Binder mutations against a bacterial BFN domain-containing protein

The target is a BFN domain-containing protein from Bacteria, and the chain used may be one domain of it: MDSAKQQNEPSELVALTVKQVLDDGNTDTRIVVLKNDDASVTLPIWVGSAEGNAIRLAMERVVTPRPMSHDLIRSFADHLGVRIERVVITDVKGSTYYASVAFASKGVHRTLDARPSDAIALALRADCPIYATQDVLNRRTAVHLDAWINKIDTKNIEPQQA
The binder is a 75-residue minibinder, and the starting design was: MSKEEIKEMALKLLDKLVEKMREEGIPEKIVEKFEKAGREEIERGELSILAFIVSMFGDDEDIETYEKIYEELKQ

Backbone model:
């Protein structure tokens, strides 16, 4: 007899690639646009300008005169025999995304929590795959629409005069 | 490119993307809210709502168009 019990199974992973980093109307933010293989799924992630620039440079494989922080992290991992295996966008709460970096050392597999911007930049430098959970993808539209509706309504509700 | 020409490009892109929002099944009241606010932003030379809509619903051509609009408007 199969007893129905609560299962803590991980959500299906969907492979994504970084398509573009957009400059939005705010000079302090960038939008990292991630898409699946056939572009049927789009995941936009807002990041700071420095974080977006780091991702853009990694996409273009630009070698900077000094190593950027993610280059140093990659070199440190290499020297310690740590293989970065994948990055996963694991959750979204409000409009904040969460990510993990999966890595292996001496046959032991572990994860670290990371900002999505750092995880993506590192994945590009390590040439490892980027995923999002199906749960994140299922919620992305509602999360972003709700956040933007609130921004628009706040401006429209307050009869402020310049 | 003149500021008026850039604004017209942005308004055309907004119109295209508003239709994509409708095709995705987004309720009309929500679509109208984004259309109105997006148009008002573009008239002021602001692009935050358009950037959101492009990043969420735009294809590669839409992204390229947005990038051109942004470049032409930046100081």
């Amino acid at each position: 007899m199969d007893s129905a019990k609560q299962q803590n199974e991980p959500s299906e992973l969907v492979a994504l690639t970084v398509k573009q980093v957009l400059d939005d109307g705010n000079t302090d933010t960038r939008i990292v646009v991630l898409k699946n293989d056939d572009a049927s799924v789009t995941l936009p992630i807002w990041v700071g300008s420095a974080e977006g620039n780091a991702i853009r440079l990694a996409m273009e494989r630009v070698v900077t005169p000094r190593p950027m922080s993610h280059d140093l992290i990659r070199s440190f991992a290499d020297h310690l025999g740590v293989r970065i295996e994948r990055v996963v966008i694991t959750d979204v709460k409000g409009s904040t995304y969460y990510a993990s970096v999966a890595f292996a050392s001496k046959g032991v597999h572990r994860t670290l929590d990371a900002r999505p911007s750092d995880a993506i930049a590192l994945a590009l430098r390590a040439d490892c795959p980027i995923y999002a959970t199906q749960d994140v993808l299922n919620r992305r539209t509602a999360v972003h629409l709700d956040a933007w509706i609130n921004k628009i309504d706040t401006k429209n509700i307050e009869p402020q005069q310049a | 490119m003149s500021k008026e020409e850039i604004k017209e490009m942005a308004l055309k892109l907004l119109d295209k993307l508003v239709e994509k929002m409708r095709e995705e099944g987004i309720p009309e009241k929500i679509v109208e809210k984004f259309e109105k606010a997006g148009r008002e932003e573009i008239e002021r030379g602001e692009l935050s709502i358009l950037a959101f809509i492009v990043s969420m619903f735009g294809d590669d051509e839409d992204i390229e168009t947005y990038e051109k609009i942004y470049e032409e408007l930046k100081q």

Complex structures and rankings alike were computed, with each variant judged on its predicted complex and how favorable the interface looked; nothing was measured.

The site on the target had two parts. One was a helical face containing H144, L145, W148, I149 and I152, a largely greasy surface with D153 and K155 close by. The other was a strand and loop region, where L22, I31, V33, P44 and W46 lay among the polar or charged Q20, D23, D24, N26 and K35. In the starting design, binder helix 2 (I30, K33, F34, A37) lay on the target's helical face. Helix 3 (S48, I49, F52, S55, M56) reached both parts, with F52 between W46 and W148. Helix 4 (D60, I63, Y66, E67, Y70) covered the strands and the D23 loop. Each step below was built on the current lead, which at first was the starting design.

Step 1 combined F34->L + A37->M + E41->D, all on helix 2. F34 packed against target residues L145, W148, I149 and I152, A37 sat against I152, and E41 lay only loosely near K155. The variant ranked far worse, and the current lead stayed as it was. The complex was not predicted with confidence, so no new contacts could be read. Losing F34's aromatic ring and crowding the small A37 position may both have contributed, but the step did not separate them.

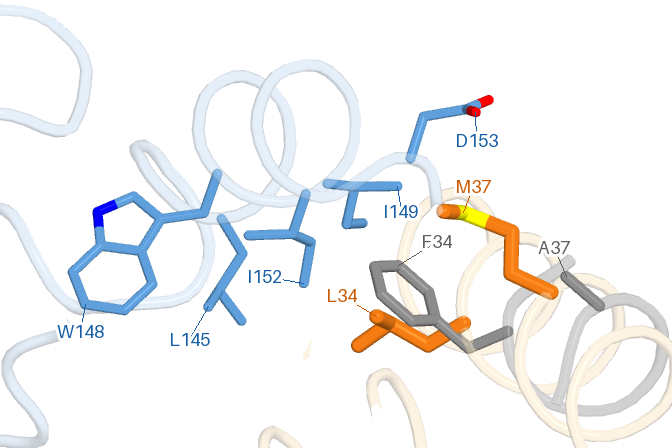
Close-up of F34->L and A37->M, with the old side chains in gray, the new ones in orange and target residues L145, W148, I149, I152 and D153 in blue. These views use one predicted model apiece and draw its polar contacts as dashes; a bond that most other predictions lack is treated as absent in the text.

Step 2 tested I49->M + F52->Y + G58->Y. On helix 3, I49 packed on W148 and I152, and F52 filled a pocket formed by W46, H144, L145 and W148. G58, in the loop after that helix, made a backbone H-bond to K35. This set also ranked far worse and was dropped. M49 kept its contacts, but Y52 no longer packed on L145, and Y58 lay on V33 and K35 in place of the backbone H-bond. K33 lost its packing on I149 and I152. A likely factor was the polar hydroxyl that Y52 brought to a mostly greasy pocket.

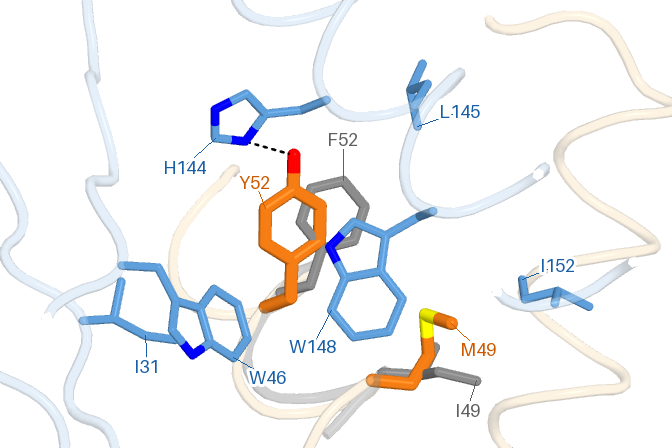
Close-up of F52->Y and I49->M beside target residues I31, W46, H144, L145, W148 and I152.

Step 3 moved to helix 4 with I63->Q + E64->K + E67->Q. I63 packed on Q20, E64 had no steady contact, and E67 made an H-bond to Q20 while packing on Q20 and L22. The triple mutant ranked better than the starting design and became the current lead. Q63 now packed on L22 and V33, and Q67 formed H-bonds to D23, both to its side chain and to its backbone. The salt bridge from D60 to K19 was lost. Removing a negative charge at position 67, close to the acidic D23, probably helped, although the three mutations were not tested apart.

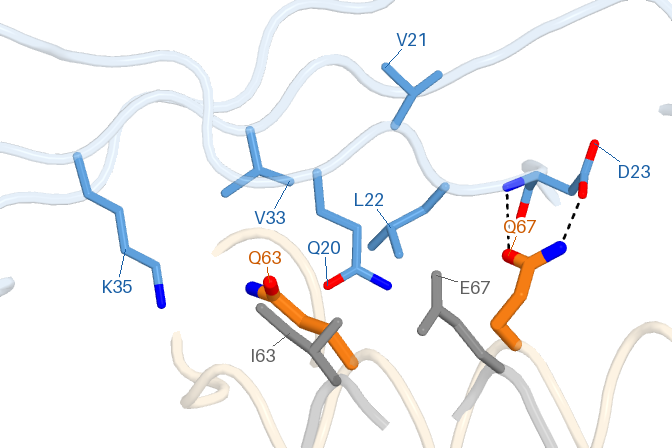
Close-up of I63->Q and E67->Q beside target residues Q20, V21, L22, D23, V33 and K35.

Step 4 paired I30->F + I49->S on the new lead. I30 packed on I149, and I49 on W148 and I152. The pair ranked worse, though not drastically so, and was not kept. F30 held the same contact with I149. S49 gained an H-bond to W148 but no longer reached I152, and K33 and F34 lost contacts with I152 as well. The small, polar serine probably gave up greasy packing that its H-bond did not repay.

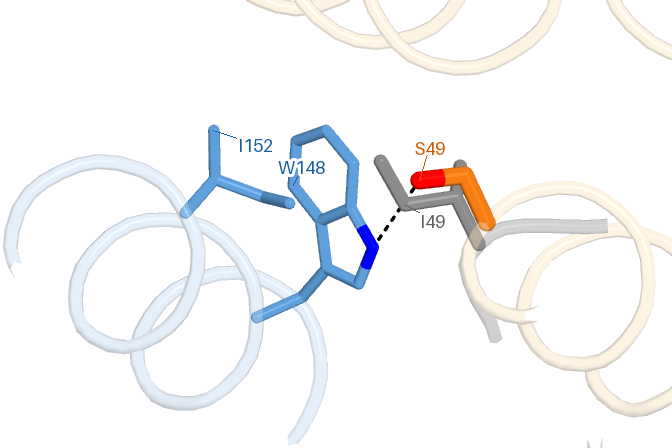
Close-up of I49->S beside target residues W148 and I152.

Step 5 tried I49->V + Q67->L + K74->L. I49 had the contacts just described, Q67 held its H-bonds to D23, and K74 lay loosely near G25. The result ranked far worse, leaving the lead unchanged. V49 still packed on W148 but not on I152, while L67 packed on Q20 and L22 and could make no side-chain H-bond to D23. Loss of that polar pairing is a plausible cause, with the shorter side chain at 49 perhaps adding to it.

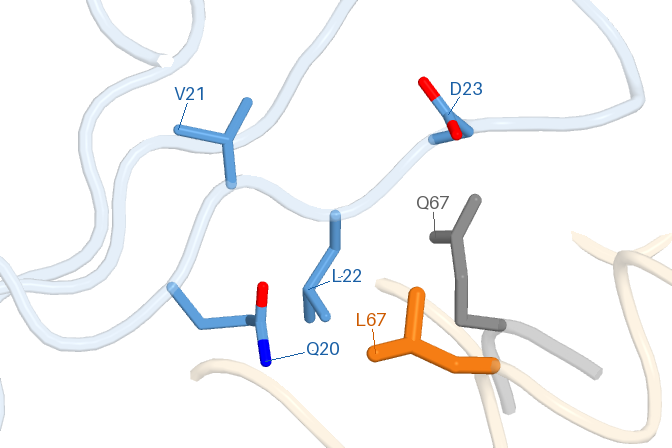
Close-up of Q67->L beside target residues Q20, V21, L22 and D23.

Step 6 joined E46->D + V54->A. E46, in the loop before helix 3, had no steady contact with the target, and V54 only grazed L22. This variant ranked better and replaced the current lead. D46 now made an H-bond to N26 and packed on it, A54 had no steady contact, and F57 came to rest on T141. The new polar contact at N26 is the clearest candidate for the gain, but the effect of V54->A was not isolated.

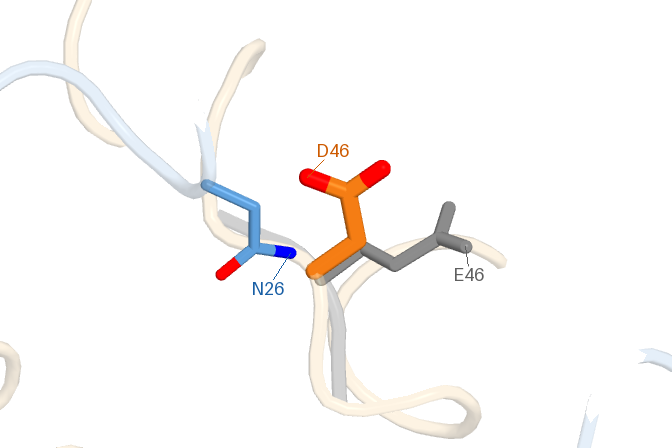
Close-up of E46->D beside target residue N26.

Step 7 put F34->Y + A37->L + F52->K into the updated lead. F34 and A37 still lay against the target's helical face, and F52 still sat among W46, H144, L145 and W148. The variant ranked far worse and was discarded, with no reliable placement of the binder to examine. A charged lysine among those largely greasy and aromatic residues was probably costly, though any of the three could have contributed.

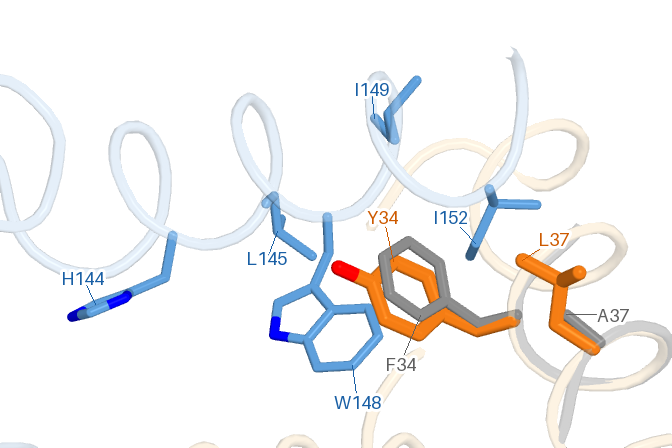
Close-up of F34->Y and A37->L, the variant laid onto the earlier design's pose, beside target residues H144, L145, W148, I149 and I152.

Step 8 tested R44->Q + I49->F. R44, near the end of helix 2, sat close to K155, a residue of like charge, and I49 packed on W148 and I152. The pair ranked far worse, so the lead stood. The predicted complex was too uncertain to yield contacts. Relieving the R44 and K155 repulsion might have been expected to help, so the bulk of F49 is the likelier problem, but this remains a guess.

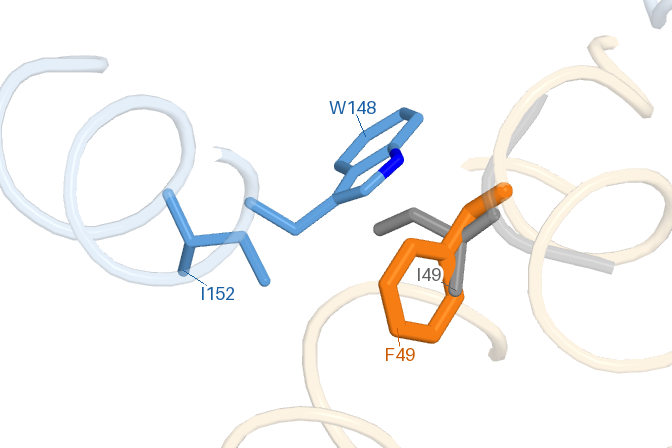
Close-up of I49->F, the variant laid onto the earlier design's pose, beside target residues W148 and I152.

Step 9 reversed two charges with K33->E + R44->E. K33 packed on I149 and I152 and formed a salt bridge with D153, while R44 again lay near K155. The double mutant ranked far worse and went no further. E33 kept only a faint touch on I152, E44 found no steady partner, and F34 lost its packing on I152. At position 33, a negative charge could not pair with the acidic D153 and would tend to be repelled by it.

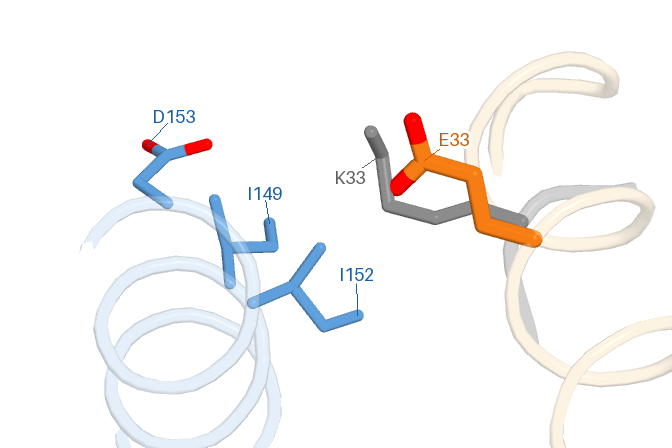
Close-up of K33->E beside target residues I149, I152 and D153.

Step 10 made F34->E + K64->E. F34 packed on L145, W148, I149 and I152, whereas K64 merely brushed Q20. The ranking fell far below the lead, which was retained, and the interface could not be modelled with confidence. The likely reason is a charged side chain placed against a greasy surface at position 34.

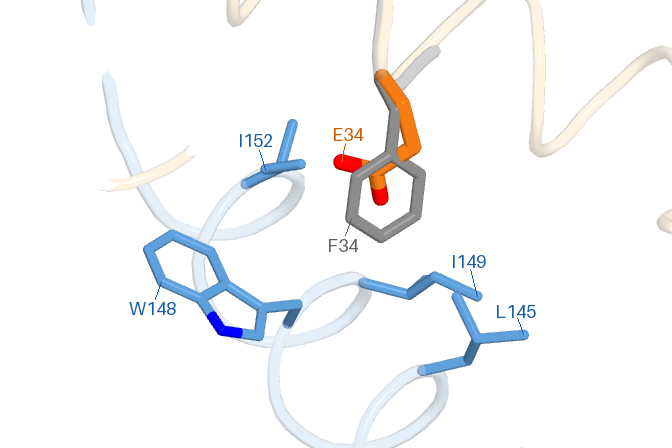
Close-up of F34->E, the variant laid onto the earlier design's pose, beside target residues L145, W148, I149 and I152.

Step 11 restored the original residues at two helix 4 positions, Q63->I + Q67->E, while keeping K64. By this point Q63 made H-bonds to Q20 and K35 and packed on L22, and Q67 packed on L22 and made H-bonds to D23. The variant ranked far worse, and both glutamines stayed in the lead. I63 and E67 each kept only packing on L22, and Y66 lost its own contact there. This supports the glutamines as a pair, since K64 alone did not preserve the ranking, but it does not divide the effect between them.

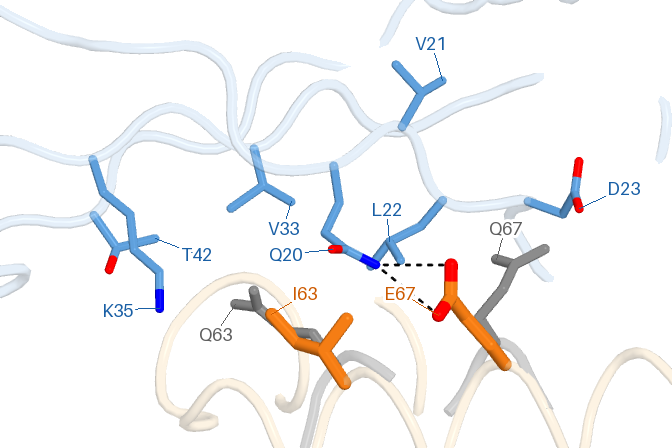
Close-up of Q63->I and Q67->E beside target residues Q20, V21, L22, D23, V33, K35 and T42.

Step 12 combined A37->V + F57->L + D60->Q. A37 packed on I152, F57 on T141, and D60 now formed a salt bridge with K35. The set ranked far worse and was rejected, again without a trustworthy pose. Replacing D60 with a neutral residue removed the charge needed for that salt bridge, which may explain part of the drop.

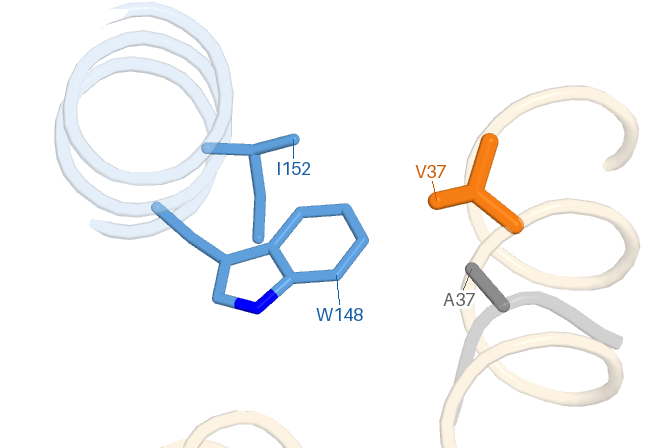
Close-up of A37->V beside target residues W148 and I152.

Step 13 tested K7->I + Q63->F + Y70->E. K7, on helix 1, had no steady target contact, Q63 bonded to Q20 and K35, and Y70 packed on D23. This combination ranked far worse, with no change to the lead. F63 packed on Q20, V33 and K35 without the H-bonds, E70 sat close to the like-charged D23, and Q67 lost its H-bond to the D23 backbone. Repulsion between E70 and D23 is a reasonable explanation, alongside the lost polar contacts at 63.

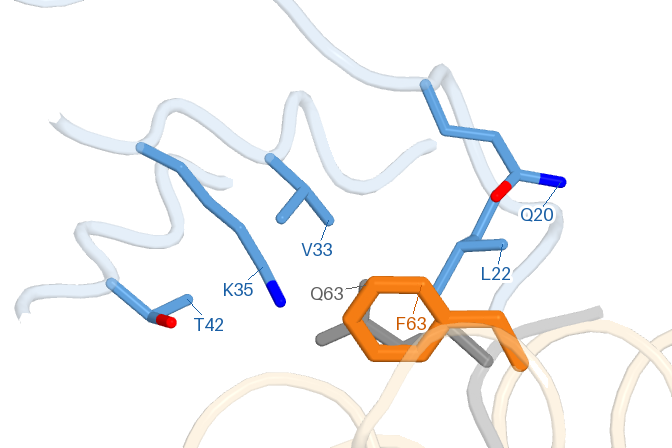
Close-up of Q63->F beside target residues Q20, L22, V33, K35 and T42.

Step 14 changed G58->V + D60->I + Y70->H. G58 lay lightly against K35, D60 formed its salt bridge with K35, and Y70 packed on D23. The variant ranked far worse, and the lead was kept. No dependable pose emerged. As an uncharged residue, I60 could not maintain the salt bridge, a probable though not proven cause.

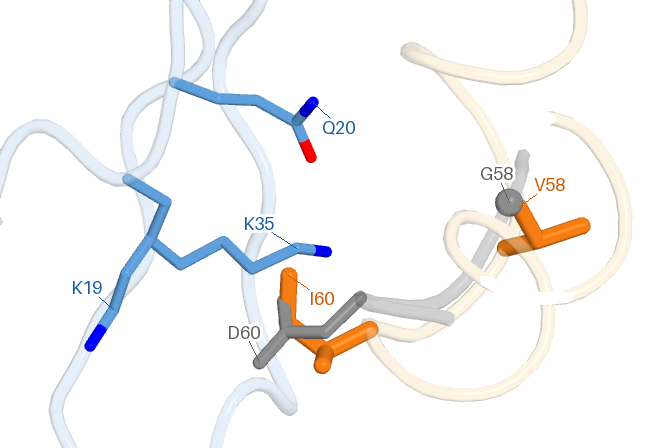
Close-up of D60->I and G58->V beside target residues K19, Q20 and K35.

Step 15 returned to helix 2 with F34->L + E41->Y. F34 packed on L145, W148, I149 and I152, and E41 formed a salt bridge with K155. The pair ranked better and became the current lead. L34 only lightly touched the residues that F34 had packed on, Y41 packed on W148, and Y70 added a contact with D24. An aromatic side chain at 41 probably made up for the smaller one at 34, though neither mutation was tested alone.

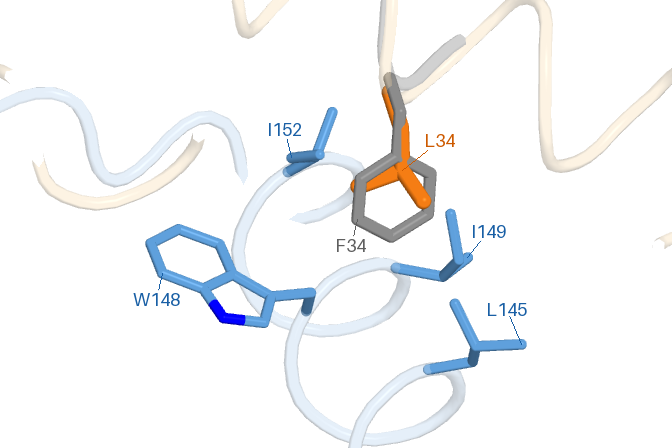
Close-up of F34->L beside target residues L145, W148, I149 and I152.

Step 16 introduced K33->L + F52->W + Y66->E. K33 packed on I149 and paired with D153, F52 filled its usual pocket, and Y66 packed on L22 with H-bonds to the backbone of D23 and G25. The triple mutant ranked far worse and was set aside, its binding mode unresolved. L33 could not form a salt bridge, E66 brought negative charge near D23, and W52 was bulkier than F52; any of these may have mattered.

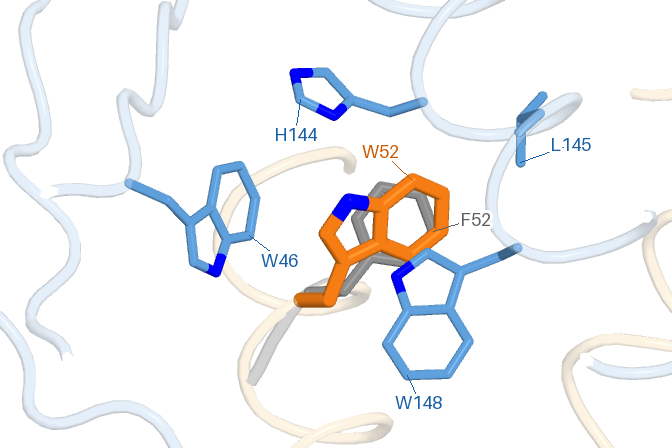
Close-up of F52->W, the variant laid onto the earlier design's pose, beside target residues W46, H144, L145 and W148.

Step 17 placed two tyrosines, A51->Y + D59->Y. A51, on helix 3, lay lightly against D23, D24, G25 and I31, and D59 grazed K35. The variant ranked far worse, so the lead did not change, and the complex could not be placed with confidence. The large ring of Y51 may have been too bulky for a spot occupied by alanine.

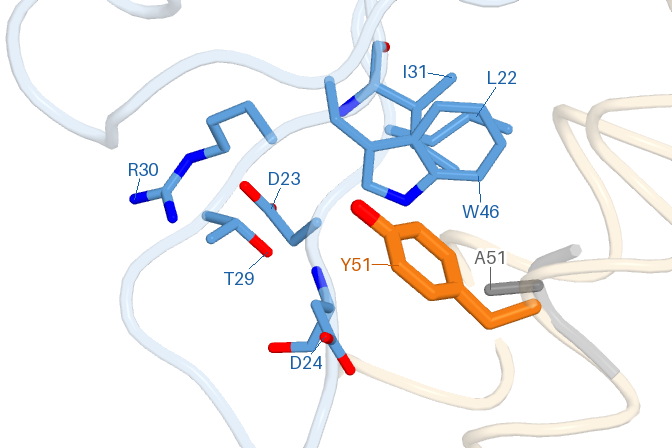
Close-up of A51->Y beside target residues L22, D23, D24, T29, R30, I31 and W46.

Step 18 examined Y41->L + Q67->W. Y41 packed on W148, and Q67 packed on L22 while making H-bonds to D23. The pair ranked far worse and was not adopted. L41 had no steady contact, W67 touched Q20, V21, L22 and D23 only weakly, and Y70 lost D24. Losing the aromatic contact at 41 and the amide's H-bonds at 67 plausibly acted together.

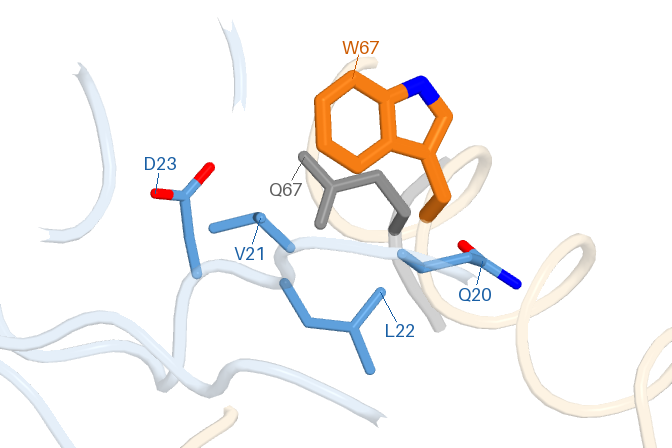
Close-up of Q67->W beside target residues Q20, V21, L22 and D23.

The overall best design was therefore the one from step 15, which ranked far better than the starting design. It carried F34->L + E41->Y + E46->D + V54->A + I63->Q + E64->K + E67->Q: MSKEEIKEMALKLLDKLVEKMREEGIPEKIVEKLEKAGREYIERGDLSILAFIASMFGDDEDQKTYQKIYEELKQ

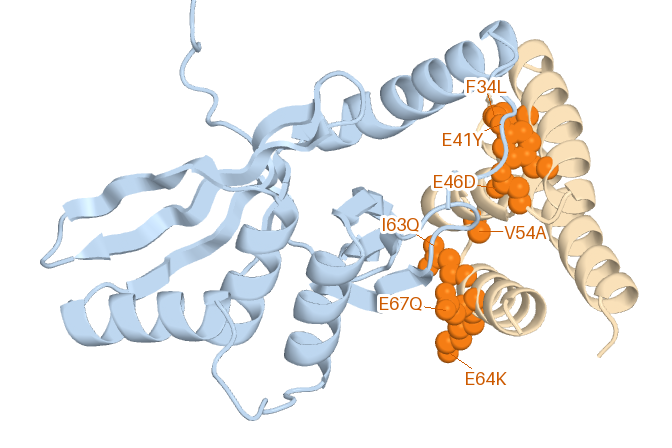
The whole final complex, with the target in pale blue, the binder in pale orange and the side chains that differ from the start as orange spheres.

Taken together, the predictions favor a binder that meets the target's helical face with fitted, mostly greasy side chains. F52 is central, packing among W46, H144, L145 and W148; tyrosine, lysine and tryptophan there all appeared in variants that ranked far worse. I49 suits W148, and none of the methionine, serine, valine or phenylalanine variants ranked better. Position 37 seems to want a small residue, since every set that enlarged A37 ranked far worse. Position 34 is conditional: leucine was accepted alongside Y41, but not in the set with A37->M and E41->D. Most of these changes had companions, so the evidence for any single one is suggestive.

At the edges, charge should complement the target. The predictions favor a positive K33 facing D153 and a negative D60 facing K35. Around D23, they favor neutral polar or aromatic side chains, namely Q67, Y66 and Y70, over added negative charge. Q63 suits Q20 and K35 through H-bonds, and D46 suits N26. What to avoid is charge against the greasy helical face, acidic residues beside D23 or D153, and large side chains at the small A37 and A51 positions. Removing an apparent clash of charge is no guarantee either: both variants that replaced R44, near K155, ranked far worse, though each also changed a residue that touched the target directly.